# Substitutions in a minibinder against phosphoribosyl-AMP cyclohydrolase

The target is phosphoribosyl-AMP cyclohydrolase.

Target sequence: MSFPELKFDEKGLIPAVIQEIDTKEVLMVAYMDNEALKRTIESGFTHFWSRSRRTYWKKGETSGNVQEVKEIYYDCDADTLLIMVKQHGKGACHTGNRTCFFRKIEIMRVS

Starting binder sequence: SPMTEETRQAIAVAKAMRRYEEEKGIELPDEMPVNFRGLTLEQIEEEFRKQFGDHADDFFEYFMEES

Modelled complex:
Amino acid sequence: MSFPELKFDEKGLIPAVIQEIDTKEVLMVAYMDNEALKRTIESGFTHFWSRSRRTYWKKGETSGNVQEVKEIYYDCDADTLLIMVKQHGKGACHTGNRTCFFRKIEIMRVS
Amino acid sequence: SPMTEETRQAIAVAKAMRRYEEEKGIELPDEMPVNFRGLTLEQIEEEFRKQFGDHADDFFEYFMEES
């Protein structure tokens, strides 16, 4: 499966905005490559590419807070996806919040 | 199209993220926070500071350009 209308960047990535279909609440932004988007469409649940781990992840797989795909759009520049989802479980974050925050990467300086 | 103000802001984040990483040569986290419902621009800037620390000030400028 290929997506010739989409403008992936030079690393083969496209950012996807995830929005809850009922509340219209925006849940997160993360990167997909072609395979992540293919898995998202074929499974019906969002899959992303992790740049830090160099692997795919299904959002909410362990917690059960999975994001069921309802609609997929791209913006007029075709360089950003908008994916409307039904958010299952306790919300986008396993801690029970409806949205998920990134964990801050702490950079230790040796002086 | 389910376009709302929240949707526009999130698309601005996505575009800013791509530009920022390319121009600064750094990687932001794999998953970006975008829960801006009911927030003012000042509150959005504060959310970026809470999540990204020193990177947030420069990133907010890119976000404003894409907004």

All structures and outcomes here are computed predictions rather than measurements, and real binding may differ.

## Round 1: V34A

The first substitution, V34A, shortens a binder loop residue that rests against the target's V26, M28 and V29. Relative to the starting design, it raises predicted affinity, and the variant becomes the parent, the design on which further substitutions are made.

Alanine only grazes those three residues, and binder I11 loses its contact with target T80. Reduced contact does not itself explain a gain, but a smaller side chain may let the loop settle more comfortably.

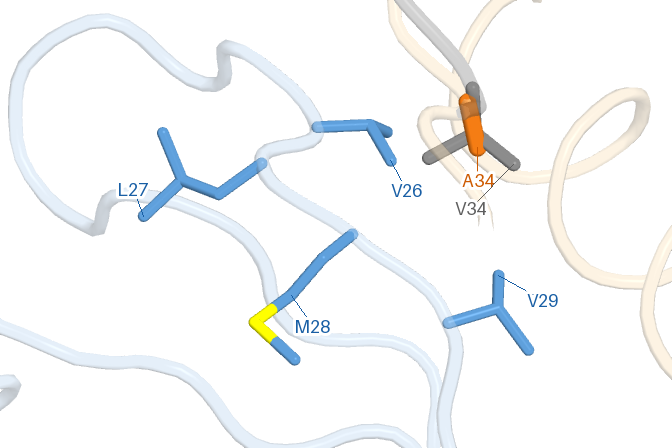
V34A beside target V26, M28 and V29, with the old side chain in gray, the new one in orange and target residues in blue. Dashes in these pictures mark polar contacts in a single prediction; the description keeps to bonds found in a majority of the models.

## Round 2: E21I and A34I

E21I replaces a glutamate in the binder's first helix that hydrogen-bonds to target Y31 and forms a salt bridge with target R51, while A34I enlarges the lightly touching alanine. The predicted verdict on binding is much worse, and the parent stays.

I21 keeps only packing against target Y31, and binder D30 also loses its salt bridge to R51. I34 lies against target V26 and V29 and gains a backbone hydrogen bond to L27. Lost polar contacts and added bulk could both contribute.

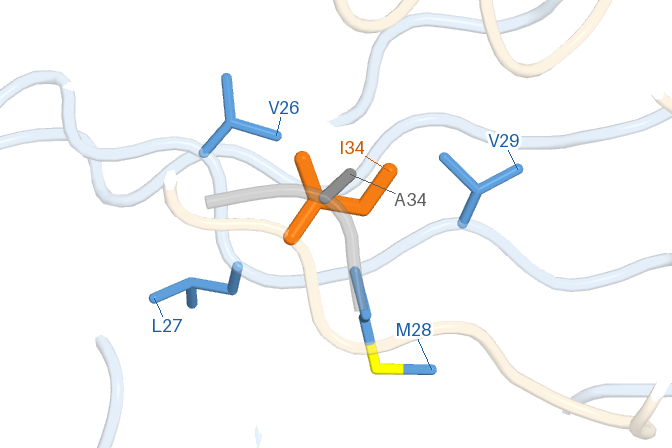
A34I with target V26, L27, M28 and V29.

## Round 3: A34L

A34L alone replaces the alanine that skims target V26, M28 and V29. In the model, this mutant looks like a step backward, and it is dropped.

Leucine makes much the same contacts as isoleucine did. Elsewhere, binder E6 and T7 gain contacts, while M17 parts from target Y31 and N35 from target E25. Since alanine outperforms both valine and leucine, bulk here probably disturbs how the surrounding binder sits.

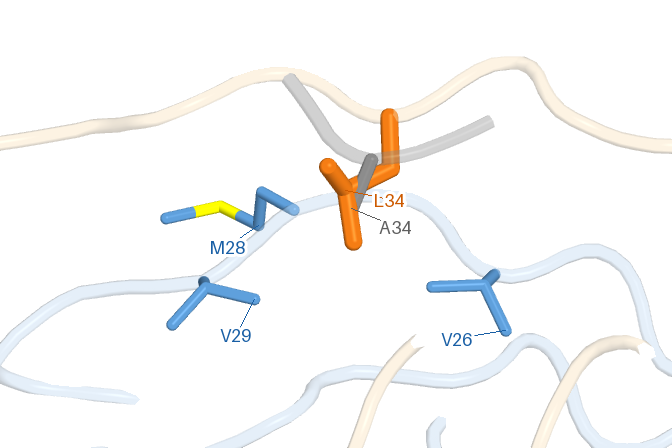
A34L with target V26, M28 and V29.

## Round 4: E27D and R37K

E27D shortens a binder loop glutamate that brushes target K11 and R51, and R37K replaces a loop arginine hydrogen-bonded to the backbone of target T23. Carrying both, the binder is expected to attach more firmly, and it becomes the parent.

D27 forms salt bridges with both K11 and R51, whereas K37 makes no lasting contact. The shorter acid plausibly places its charge better, although the two substitutions are not tested separately.

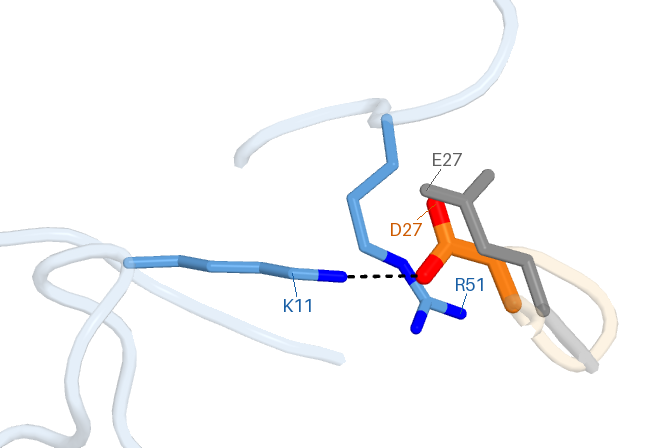
E27D with target K11 and R51.

## Round 5: K15S and M17W

In the first helix, K15S removes a lysine that pairs with target D75, D77 and D79, and M17W enlarges a methionine lying against target V29 and Y31. Together they are predicted to render the binder far less sticky, so neither is kept.

The model cannot place this variant on the target with confidence. Loss of the charge facing three aspartates is a likely cause, but tryptophan may also be too large.

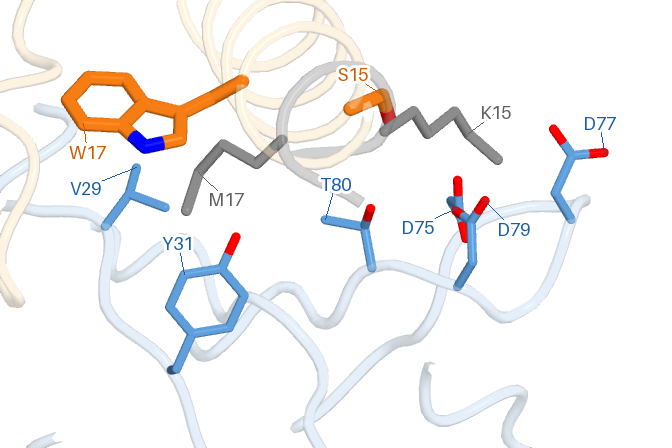
K15S and M17W with target V29, Y31, D75, D77 and D79.

## Round 6: E6M and R18F

E6M changes a first-helix residue that grazes target V26. Along the same helix, R18F removes an arginine that hydrogen-bonds to the backbone of target K7, F8 and D79, pairs with the D79 charge and touches D9. With the parent as the baseline, the pair sharply lowers predicted affinity and is discarded.

M6 meets target E25, F18 retains only the D9 contact, and binder D27 loses its bridge to target R51. A rigid ring may fit poorly in this polar site, though E6M could share the blame.

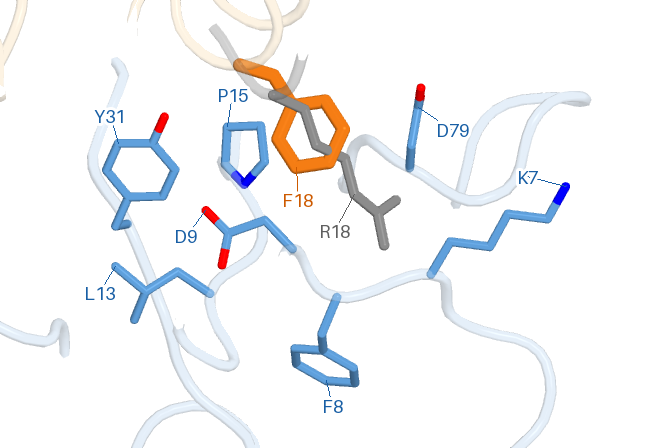
R18F with target K7, F8, D9 and D79.

## Round 7: P2I and E31M

P2I replaces a proline near the binder's amino terminus that sits against target Y73, L82 and M84 and bonds through its backbone to Q19. E31M replaces a loop glutamate that touches target M28 and pairs with K59. The computed verdict on binding is about steady, and the parent stays.

I2 preserves the proline's contacts, and M31 still touches M28 but loses the salt bridge. Either that bridge matters little or the two effects offset each other.

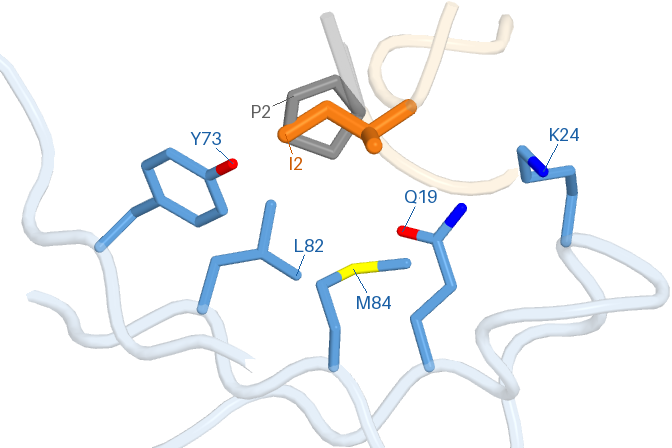
P2I with target Q19, Y73, L82 and M84.

## Round 8: L28Y and D30L

L28Y alters a loop residue whose backbone bonds to target R51. D30L removes an aspartate that hydrogen-bonds to target S50 and S52 and to the backbone of R51 and S52, pairs with the R51 charge and touches W57. The modelled mutant looks like a large step backward and is dropped.

No reliable bound arrangement emerges. Leucine cannot make the aspartate's polar interactions, which probably matters, although the tyrosine's share is unknown.

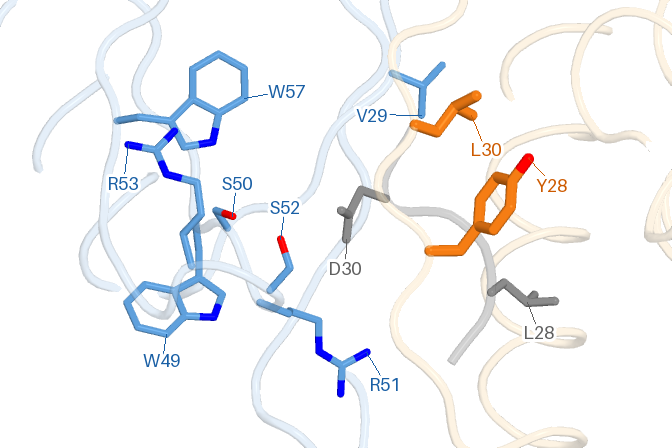
D30L and L28Y with target S50, R51, S52 and W57.

## Round 9: D30Q

D30Q by itself puts a longer, neutral amide in place of the aspartate held by target S50, R51 and S52. With this substitution, the binder is expected to attach far less firmly, and the parent is retained.

Glutamine makes only glancing contacts, and binder R18 loses its salt bridge to target D79. Polarity alone seems insufficient: the site appears to need a short side chain ending in a negative charge.

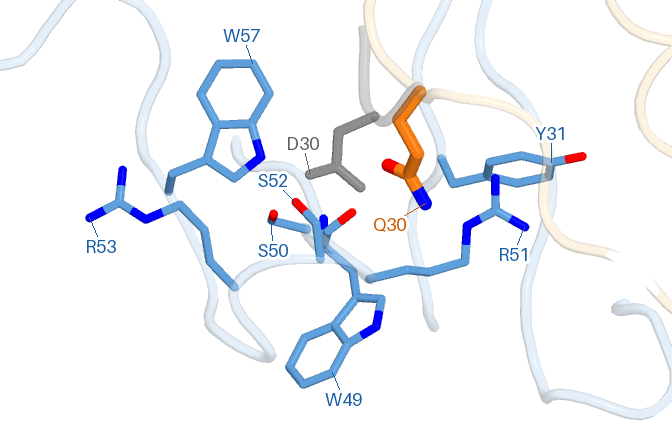
D30Q with target Y31, W49, S50, R51 and S52.

## Round 10: E6D and R18Y

E6D shortens the glutamate beside target V26, and R18Y replaces the arginine bonded to the backbone of target K7, F8 and D79. The pair renders the binder much less sticky in the prediction and is set aside.

D6 still only brushes V26. Y18 lies against target D9, P15 and D79 without the arginine's hydrogen bonds or salt bridge, and binder D27 again loses its bridge to target R51. Both aromatic replacements thus fare badly, although each comes with a change at position 6.

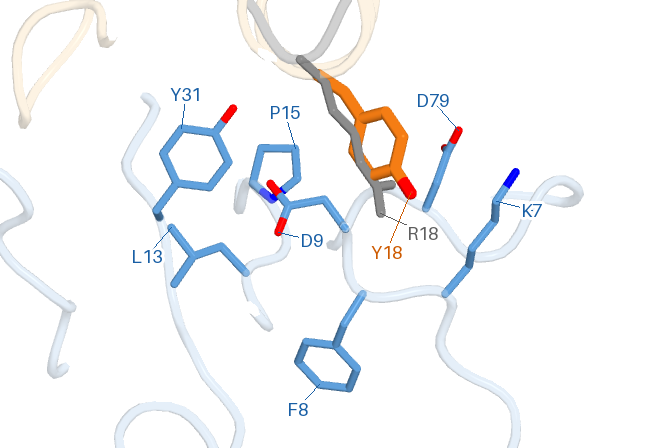
R18Y with target K7, F8, D9, P15 and D79.

## Round 11: E6L

E6L changes only the helix glutamate that lightly touches target V26. Compared with the parent, it lowers predicted affinity and is not kept.

Leucine touches V26 just as lightly, so the contacts do not explain the loss. Position 6 evidently can matter, which cautions against blaming rounds 6 and 10 wholly on position 18.

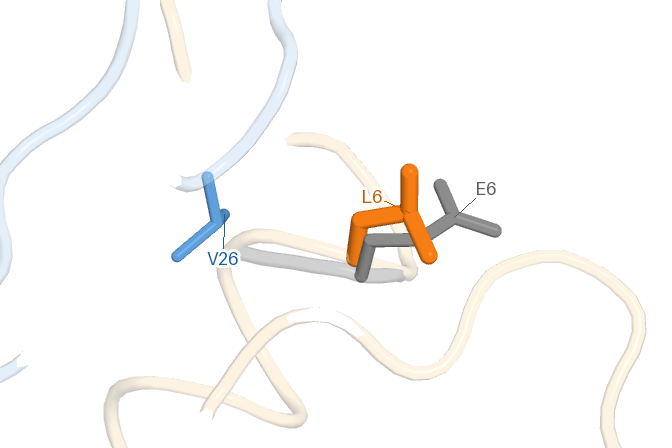
E6L with target V26.

## Round 12: M32Y

M32Y places an aromatic ring on a loop residue whose backbone hydrogen-bonds to that of target V29. Predicted binding is greatly worsened, and the parent stays.

Y32 keeps the bond and presses against target V29 and Y31, while binder M17 loses contact with both and E21 stops packing against Y31. Binder I11 and P33 gain contacts with target T80 and F101, respectively. The hydroxyl-bearing ring may crowd its neighbors, showing that new contacts need not mean a better fit.

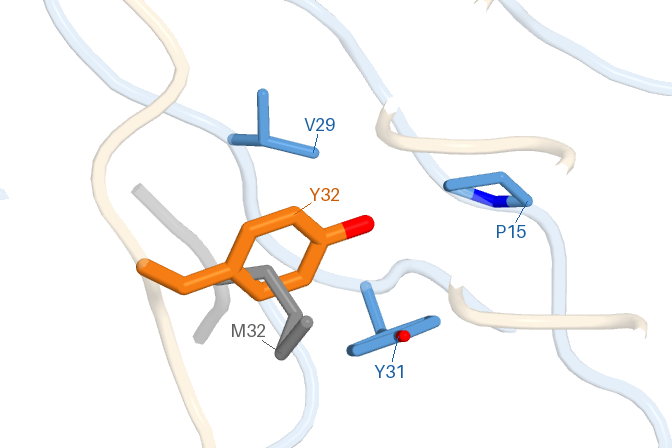
M32Y with target P15, V29 and Y31.

## Round 13: P2I and P29V

P2I again replaces the proline against target Y73, L82 and M84, now alongside P29V, at a loop position whose backbone bonds to target R51. This mutant looks like an improvement in the model and becomes the parent.

Both new residues keep the old contacts. The backbone of binder R18 gains a bond to target Y31, while binder M17 loses its packing and L28 its bond to R51. Removing a proline may let the backbone adjust favorably, but the contacts do not single out either substitution.

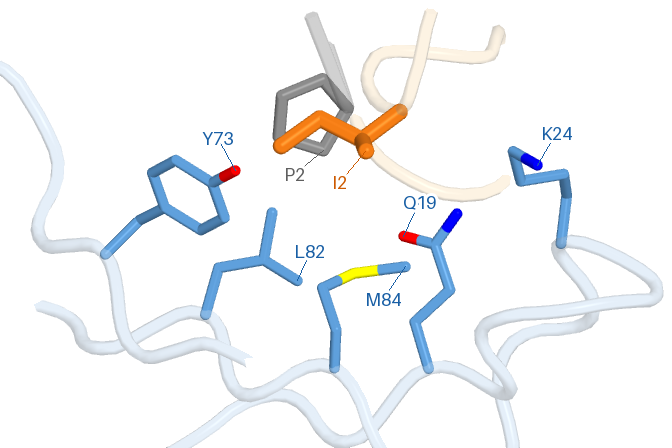
P2I with target Q19, Y73, L82 and M84.

## Round 14: D30E and L39K

D30E adds one carbon to the aspartate gripping target S50, R51 and S52, and L39K changes a loop residue with no stable target contact. Carrying the pair, the binder is predicted to attach much less firmly, so both are dropped.

E30 keeps the hydrogen bonds but loses the salt bridge to target R51 and the contact with W57, and the binder shifts on the target. The longer acid probably fits only by displacing the binder, though L39K may contribute.

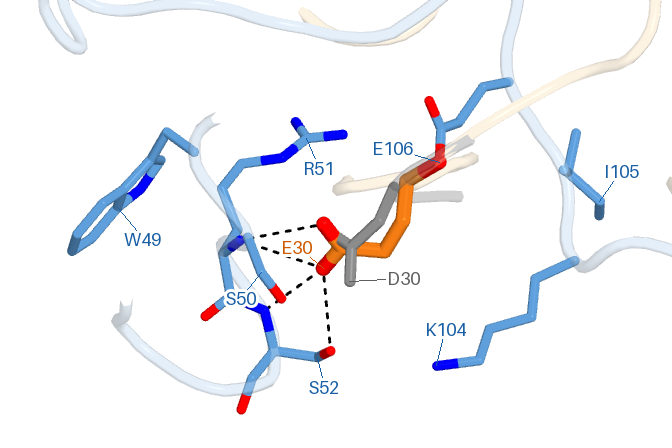
D30E with target W49, S50, R51 and S52.

## Round 15: V29P and K50R

V29P restores proline where the binder's backbone bonds to target R51, and K50R changes a second-helix lysine with no lasting target contact. The pair makes the modelled binder less sticky, and the parent is retained.

P29 keeps the bond, binder M17 and L28 regain their earlier contacts, and R50 grazes target K104 and I105. These gains do not explain the decline. Taken with round 13, it suggests that valine suits the loop better than proline.

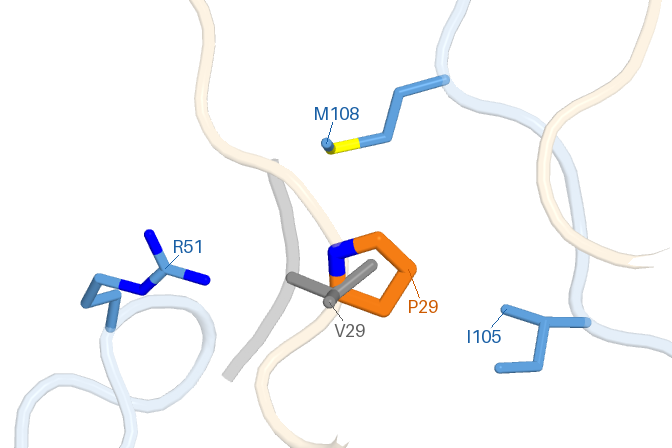
V29P with target R51, I105 and M108.

## Round 16: R18N and M32F

R18N shortens the arginine that reaches the backbone of target K7, F8 and D79, and M32F puts a ring on the residue backbone-bonded to target V29. Together they keep predicted affinity near the parent's baseline, and the parent stays.

N18 gives up those three bonds but hydrogen-bonds to target D9 and nestles against P15 and Y31. F32 keeps its backbone bond, and binder A34 gains contact with target M28. A small polar residue can apparently serve at position 18 in this combination. Phenylalanine may be tolerated because it lacks tyrosine's hydroxyl, or because N18 leaves more room.

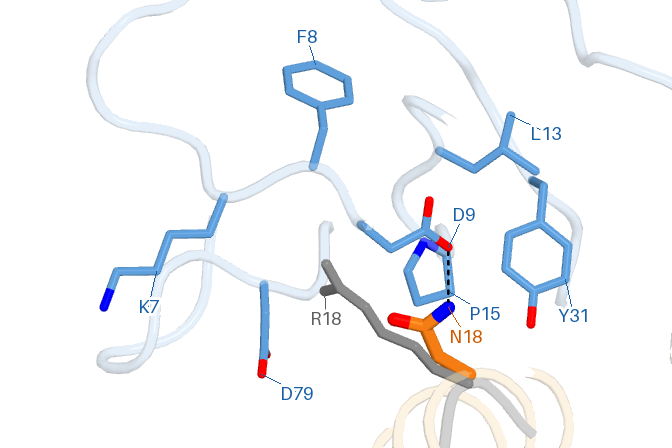
R18N with target D9, P15, Y31 and D79.

## Round 17: E42A and K50R

E42A and K50R both alter second-helix residues that make no persistent contact with the target. In the prediction, the mutant looks like a wash, and it is not adopted.

Neither new residue engages the target steadily. K50R appears harmless here, which points further toward V29P as the cause of the decline in round 15.

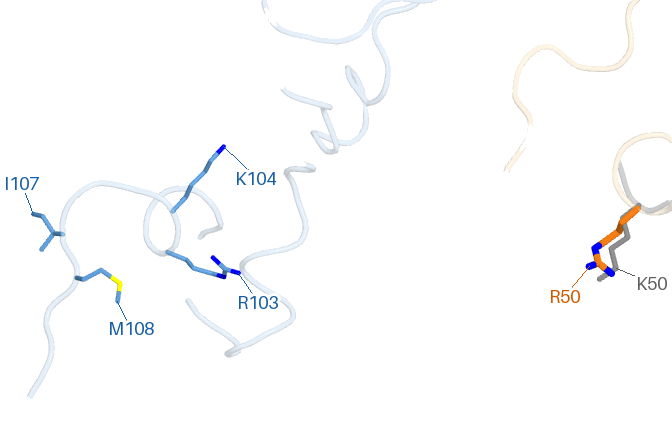
K50R with target R103, K104, I107 and M108.

## Round 18: K15R and E46L

K15R exchanges the lysine paired with target D75, D77 and D79 for another basic residue, and E46L changes a second-helix residue with no regular target contact. With both, the binder is expected to attach about as firmly as before, and the parent stands.

R15 keeps all three salt bridges, and L46 finds no partner. Positive charge probably matters more at position 15 than which residue supplies it.

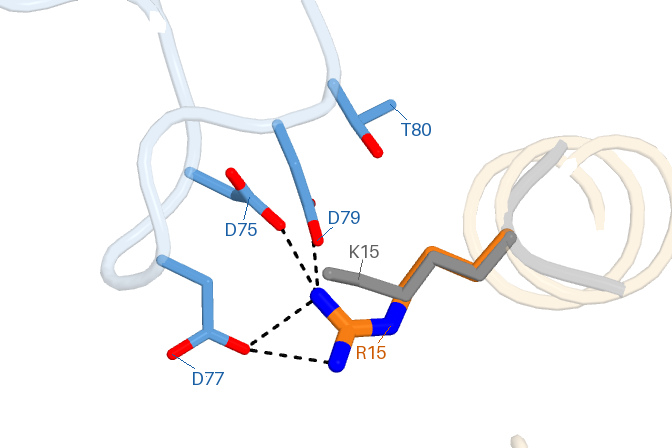
K15R with target D75, D77, D79 and T80.

## The final design and what the target favors

The best design is the parent from round 13. It carries P2I, E27D, P29V, V34A and R37K, and is predicted to bind far better than the starting design, with a confidently modelled interface.

Final binder sequence: SIMTEETRQAIAVAKAMRRYEEEKGIDLVDEMPANFKGLTLEQIEEEFRKQFGDHADDFFEYFMEES

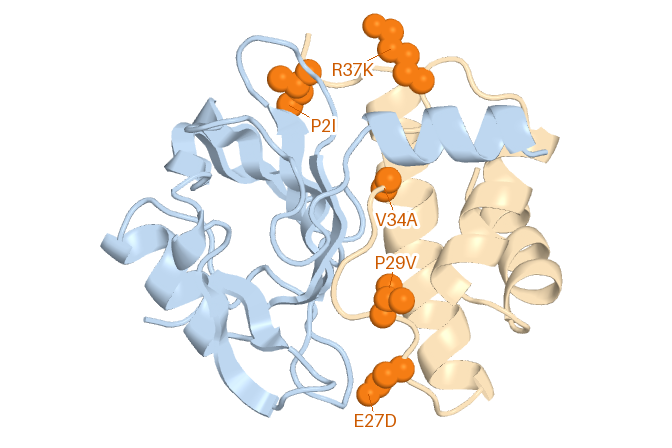
The whole final complex, with the target in pale blue, the binder in pale orange and side chains that differ from the start as orange spheres.

The predictions favor an interface built on the binder's first helix and the loop after it. Nonpolar residues at binder positions 2, 10 and 14 cover target Y73, L82, M84, V17, V26 and P15. Position 15 suits lysine or arginine opposite the three target aspartates. Position 18 suits a hydrogen-bonding side chain, either arginine or, alongside F32, asparagine, and E21 links target Y31 and R51.

In the loop, the clearest preference is for aspartate at position 30, facing target S50, R51 and S52: every variant that replaces it fares far worse. Alanine is favored at position 34, as are aspartate at 27 and valine at 29, although these last two rest on paired substitutions.

The predictions argue against larger side chains at binder position 34, tyrosine at 32, leucine at 6 and probably aromatic rings at 18. Second-helix positions 42, 46 and 50 appear tolerant, but the substitutions tried there bring no predicted gain.